The target is the antirestriction protein ArdA from Bacillota.

Target sequence: MLEIFVTNLSKYNAGELVGKWLSLPMDEEELTAALEEIGGEEQFISDYETSLDLRIGEHEDVFALNEQAQEFEDLEDWEQDIVQAYLEAFGGDLQGALNKYDDCTFYPGMSLIDVAYEIVEDCYDLPEVAQRYFDYDAFARDLGYDGYVEVSNGVICAN

Starting minibinder sequence: SVERRLKAMAERGDPLSREVYELFLAIKDSPDDPERRAELLRRYIEALKALARSPAVRSPSRRRFILGAIHRAKQQLERLEQ

Here is the predicted structure of the unmutated complex.
Amino acid sequence: MLEIFVTNLSKYNAGELVGKWLSLPMDEEELTAALEEIGGEEQFISDYETSLDLRIGEHEDVFALNEQAQEFEDLEDWEQDIVQAYLEAFGGDLQGALNKYDDCTFYPGMSLIDVAYEIVEDCYDLPEVAQRYFDYDAFARDLGYDGYVEVSNGVICAN
Amino acid sequence: SVERRLKAMAERGDPLSREVYELFLAIKDSPDDPERRAELLRRYIEALKALARSPAVRSPSRRRFILGAIHRAKQQLERLEQ
């Protein structure tokens, strides 16, 4: 889910690219060995690839990122979808999303208008004539102002 | 924190809030029996809908919470019924 390129800083400053792509999560002993192979007193993350809406800083703690990647991979698929939606809607770092996703409601595969129809059906019990004239588009727009965020895989809101 | 919030609502003395909380606990503590769990979920969803329409749910935050609980319960029920 997260790949990072870790670079030897001193070699980089000398004009030599010494580094490795690391696929997180990985075993901590293997991670330690990989970092030792890269070498140098200082290392930094010079590139990354991820399926999530994340920005990875050059000075992020690689072991902390590894723990977060492991926590994400341990989630069930439906929970991973919520974390993805959280990051797309609210931003922040992976740890923040992992700490907060379970306090969110996620409507997988739905648009704001789909959610509007569901909420009206569940809570408003409109007579048929009122349903015919109900402005679902306006209601969906108001949901957007009320914290419902449409993302690529559905709609998410914080509770 | 869903449990804590439902408990707080139930403690206000409203009969619907109390029923919702009791059903939540019954579902949480239910044995590994899909038919029993599905029946409890259906009752929970109906109680939540009634609560959402009631005077006890006035604030936008409380409404979003109850609507979210309804949707989550529907997802749980759908997973049981495949």

All structures and binding outcomes described here are computed, and none has been measured experimentally.

## Variant 1: R53K/P60Q

With R53K/P60Q, the binder is predicted to bind more tightly than the starting design. Its R53 hydrogen-bonds to the backbone of target D122, whereas K53 forms a salt bridge with target D125; both rest against C123. Q60, like the proline, only grazes target D146, and binder Q75 gains a contact with target P108. The new charge pair may help, although neither mutation is tested alone. This variant becomes the baseline.

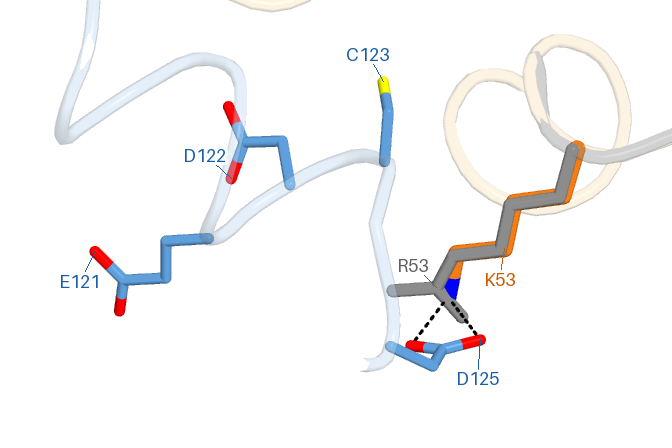
R53K beside target E121, D122, C123 and D125, with the old side chain gray, the new one orange and target residues blue. The close-ups each come from a single predicted structure, whose polar contacts are dashed; the text goes by what most predictions agree on, which may be fewer bonds.

## Variant 2: K49A/I70K

K49A/I70K comes out far behind the baseline in the prediction, with no reliable binding pose. Alanine cannot keep the salt bridge from binder K49 to target D122. A lysine replacing I70, which only brushes the same aspartate, apparently does not compensate.

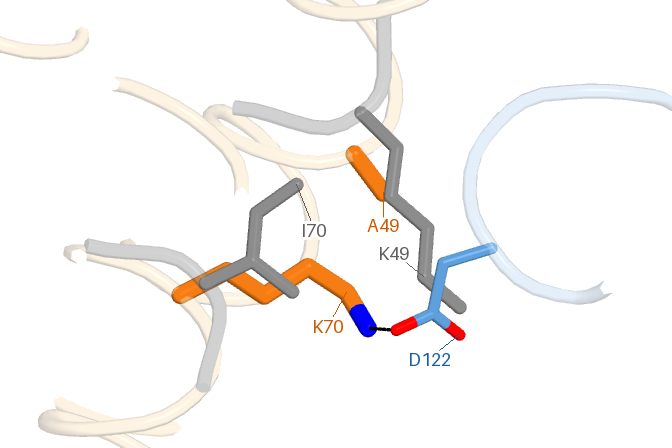
K49A/I70K with target D122.

## Variant 3: R64L/G68D

R64L/G68D is predicted to bind much more weakly, and its placement is uncertain. Binder R64 forms a salt bridge and a backbone hydrogen bond with target D146 and lies against Y148. G68 sits close to target T105 and Y107. Removing a positive charge while adding a negative one plausibly suits this acidic target poorly.

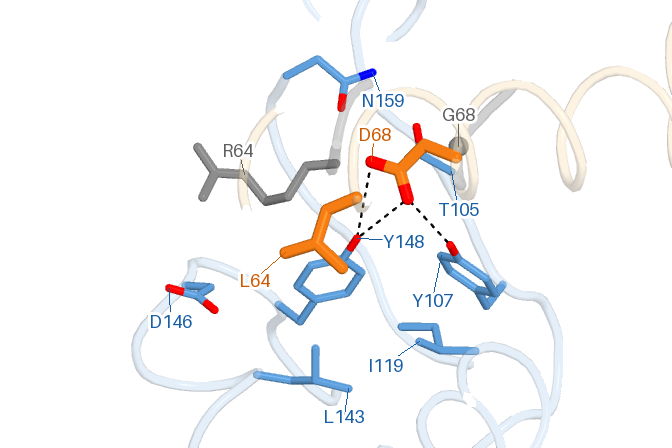
R64L/G68D among target T105, Y107, I119, L143, D146, Y148 and N159.

## Variant 4: R64K/I70A

The prediction puts R64K/I70A far behind, without a dependable pose. Lysine keeps the charge facing target D146 but offers fewer hydrogen-bonding options than arginine, while alanine shortens the binder side chain beside target D122. These modest changes do not readily explain so large a loss.

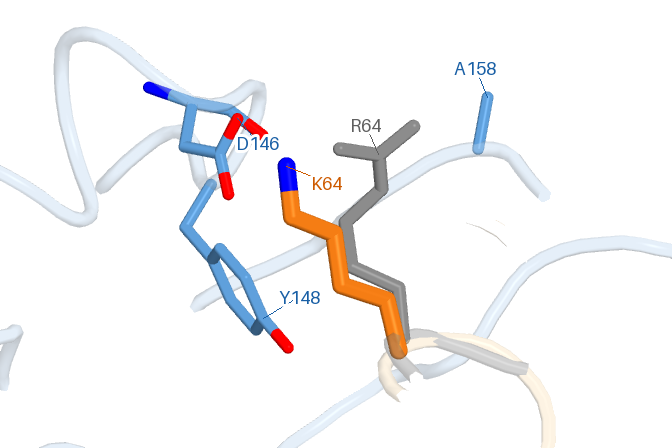
R64K laid onto the baseline pose, near target D146, Y148 and A158.

## Variant 5: V2I

V2I leaves predicted binding essentially unchanged and is not kept. Neither side chain at this position in the binder's first helix makes steady contact with the target.

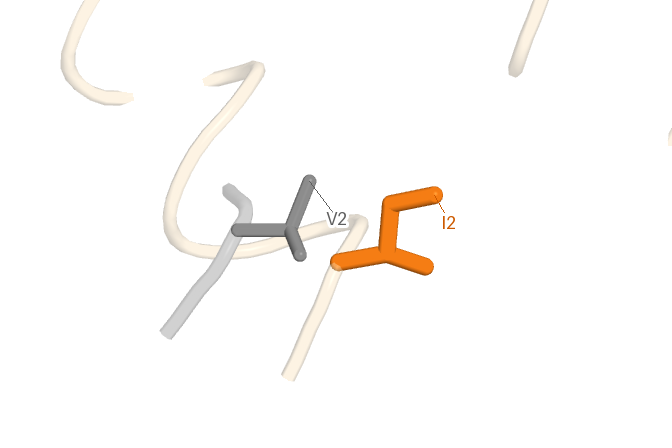
V2I, with no target residue close enough to draw.

## Variant 6: F65Y/K74S

Much weaker binding is predicted for F65Y/K74S, and no clear pose emerges. Binder F65 only skims target N159, whereas K74 forms salt bridges with target E118 and D122. Losing both bridges to a short, neutral serine is the likelier cause, though the tyrosine may contribute.

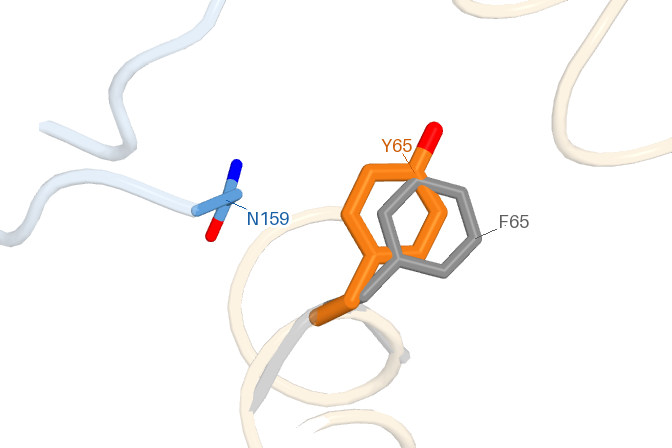
F65Y laid onto the baseline pose, beside target N159.

## Variant 7: K53E/K74I

K53E/K74I also falls far behind in the prediction and cannot be placed reliably. Glutamate brings a negative charge to where binder K53 paired with target D125, and isoleucine cannot bridge target E118 and D122. Both mutations probably worsen the charge match.

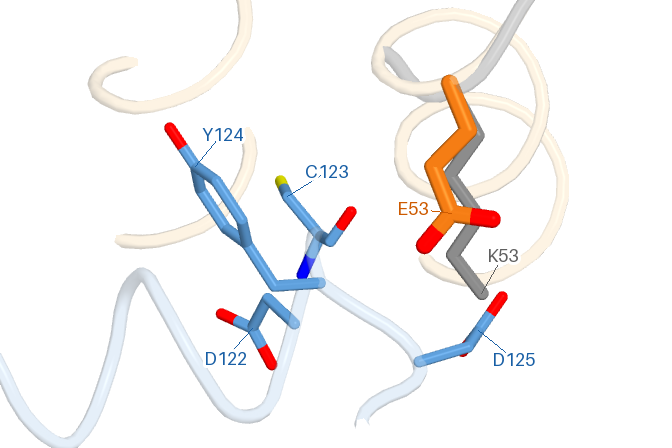
K53E laid onto the baseline pose, near target D122, C123, Y124 and D125.

## Variant 8: R64K/H71M

R64K/H71M is predicted to bind more weakly. Binder K64 keeps the contacts with Y148 and the D146 backbone on the target and reaches C157, but lacks the salt bridge. M71 lies against target T105 and Y107, giving up the histidine's hydrogen bond to E118. New contacts from binder A52 to target C123 and binder Q75 to the target F106 backbone seem not to offset these changes.

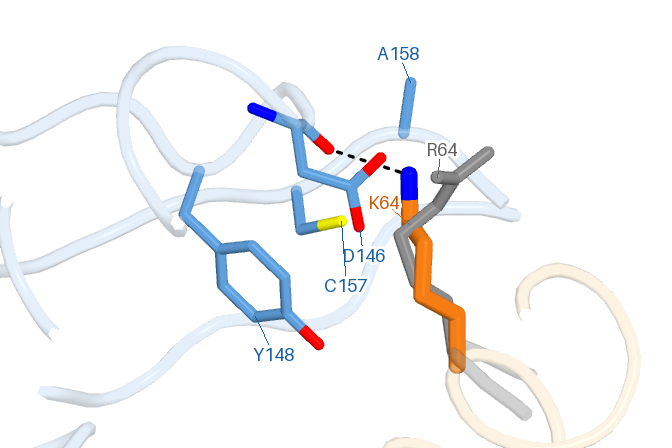
R64K with target D146, Y148, C157 and A158.

## Variant 9: Q60E/R64Y

In the prediction, Q60E/R64Y trails by a wide margin and has no trustworthy pose. Tyrosine removes the binder's salt bridge to target D146, while glutamate places a like charge near that aspartate. Repulsion or the bulky ring could be responsible.

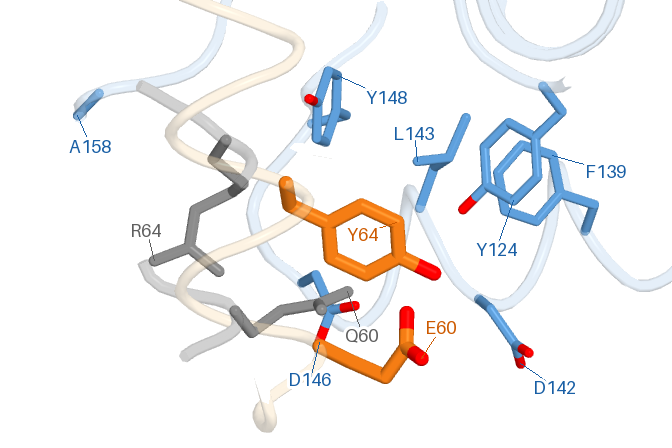
Q60E/R64Y among target Y124, F139, D142, L143, D146, Y148 and A158.

## Variant 10: K49S/Q75I

K49S/Q75I is predicted to bind far more weakly, with the pose unresolved. Serine removes the salt bridge to target D122, and isoleucine replaces the binder glutamine lying against target P108. The large loss shared with variant 2 suggests that K49 matters, although each variant carries another mutation.

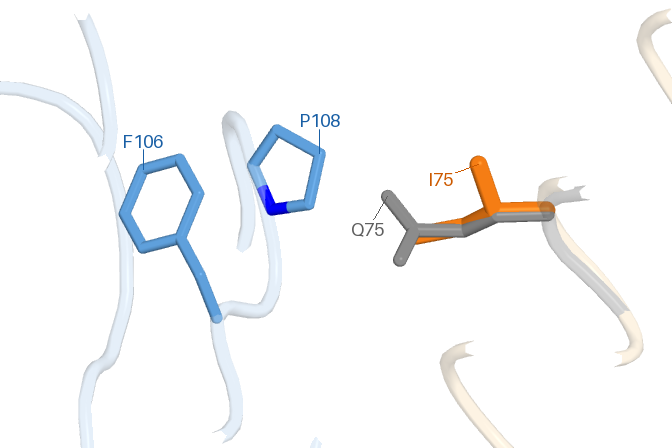
Q75I laid onto the baseline pose, beside target F106 and P108.

## Variant 11: R64W/H71Y

R64W/H71Y comes out far behind in the prediction. Binder W64 trades the salt bridge for packing against target F139, D142, L143 and D146, plus a backbone hydrogen bond with Y148. Y71 touches target Y107 and E118 but loses the hydrogen bond to E118. Elsewhere, binder K49 leaves target D122, binder K53 leaves C123, and binder V2 meets target D103 and N159. The larger rings may push the binder out of its earlier position.

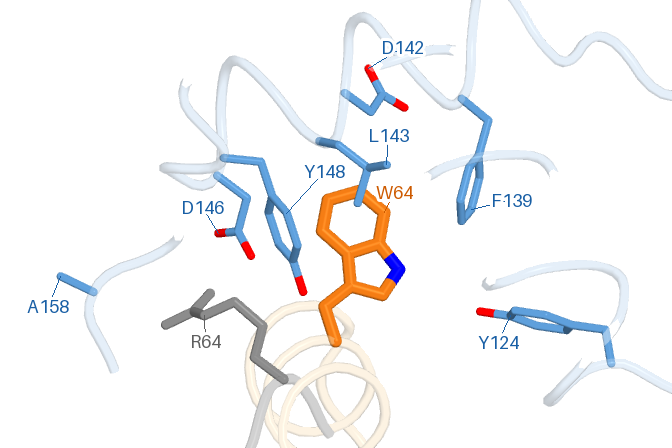
R64W among target Y124, F139, D142, L143, D146, Y148 and A158.

## Variant 12: K53E/R72N

For K53E/R72N, predicted binding is much weaker and no convincing pose is found. The binder again turns an acid toward target D125, and asparagine may be too short to keep R72's hydrogen bond to the target C104 backbone. Both mutations remove positive charge.

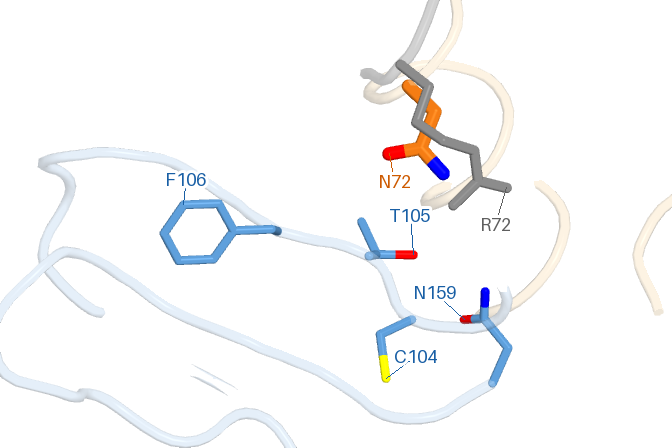
R72N near target C104, T105, F106 and N159.

## Variant 13: L67A

L67A is predicted to bind far more tightly and becomes the baseline. The binder's leucine touches target I119 and C123, while alanine touches only I119. Binder A52 now meets target C123, and binder K53 and I70 settle against target Y124 and D122, respectively. The smaller side chain probably lets the third and fourth helices sit closer to the target. The gain comes despite K53 losing its salt bridge to D125, so that pair appears dispensable.

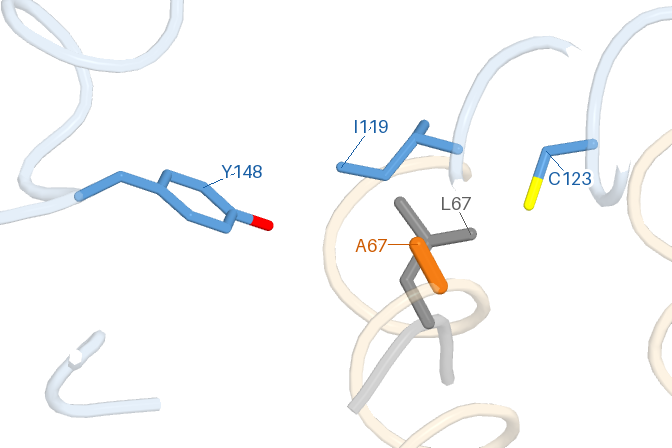
L67A with target I119, C123 and Y148.

## Variant 14: K53R/H71F

K53R/H71F comes out about level with the new baseline in the prediction and is not adopted. Binder R53 gains hydrogen bonds to the backbone of target E121 and D122 but leaves Y124. F71 gives up the histidine's hydrogen bonds to target E118 and the F106 backbone, while extending its packing from T105 and Y107 to P108, M110 and E118. Binder Q75 now bonds to that backbone. These gains and losses may cancel.

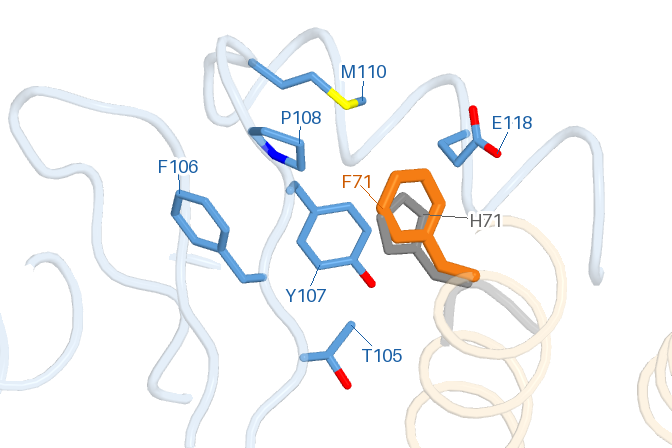
H71F among target T105, F106, Y107, P108, M110 and E118.

## Variant 15: R64L/G68N

R64L/G68N comes out ahead in the prediction and is carried forward. Binder L64 gives up the D146 salt bridge and the Y148 contact, nestling against target I119, L143 and D146. Where glycine made little contact, N68 touches target T105 and Y148 and hydrogen-bonds to Y107, Y148 and N159. Arginine at binder position 64 is therefore replaceable in this setting. The contrast with variant 3 may reflect a preference for a neutral amide over an acid at 68, but A67 is also present now.

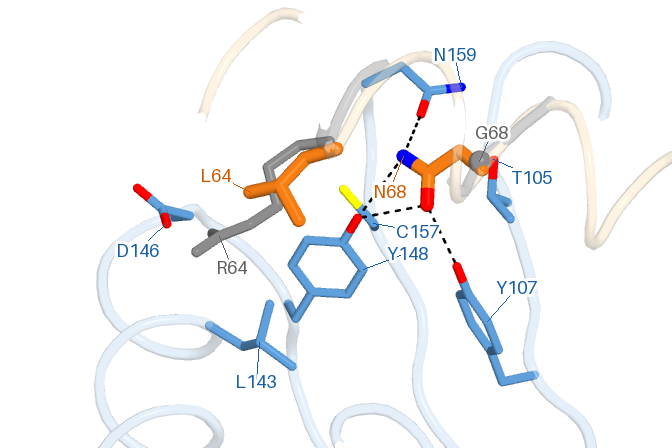
R64L/G68N among target T105, Y107, L143, D146, Y148, C157 and N159.

## Variant 16: V2I

On this baseline, V2I again makes no appreciable difference to predicted binding and is dropped. Binder position 2 still has no lasting contact with the target.

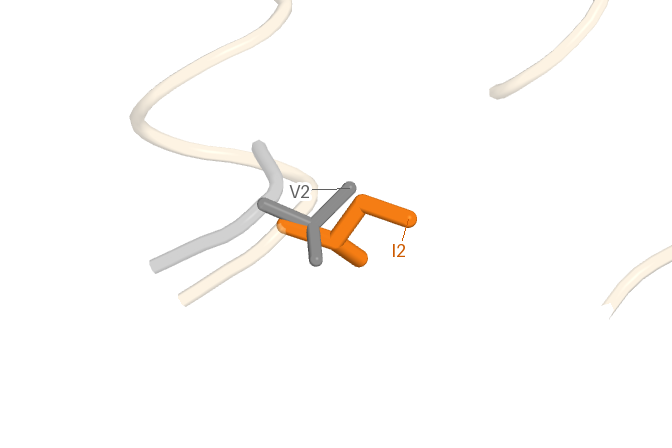
V2I, with no target residue within drawing range.

## The resulting design

Variant 15 is the best design overall, carrying R53K/P60Q/R64L/L67A/G68N. It is predicted to bind far more tightly than the starting design, with a confidently modelled interface.

Final sequence: SVERRLKAMAERGDPLSREVYELFLAIKDSPDDPERRAELLRRYIEALKALAKSPAVRSQSRRLFIANAIHRAKQQLERLEQ

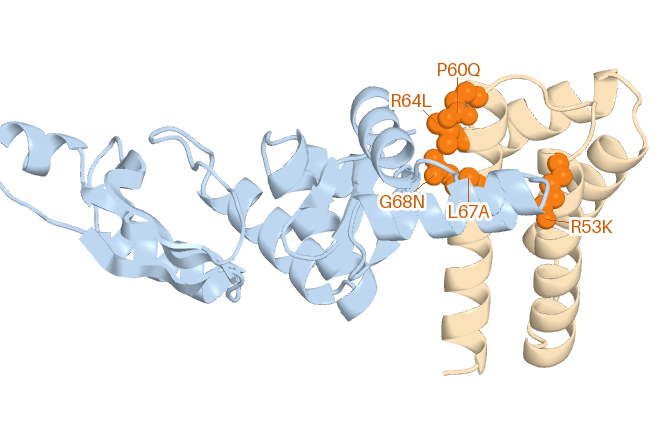
The final complex, with the target pale blue, the binder pale orange and side chains that differ from the start as orange spheres.

The predictions favor a binder whose third and fourth helices bring positive charge to the target's acidic edge, with K49 pairing with D122 and K74 with E118 and D122. Binder position 53 accepts lysine or arginine beside target C123 and D125. At the center, the clearest preference is for a small side chain at binder position 67, facing target I119. Alongside that alanine, leucine at 64 suits the nonpolar target residues I119 and L143 when combined with asparagine at 68, which bonds to target Y107, Y148 and N159. Binder H71 supplies a ring against target T105 and Y107, a role phenylalanine can fill in the presence of R53, and binder R72 reaches the target backbone at D102 and C104.

The predictions argue against removing binder K49 or K74, placing acids at 53, 60 or 68, and putting large aromatic rings at 64. These cautions all come from paired mutations, so each is less certain than the preference for alanine at 67.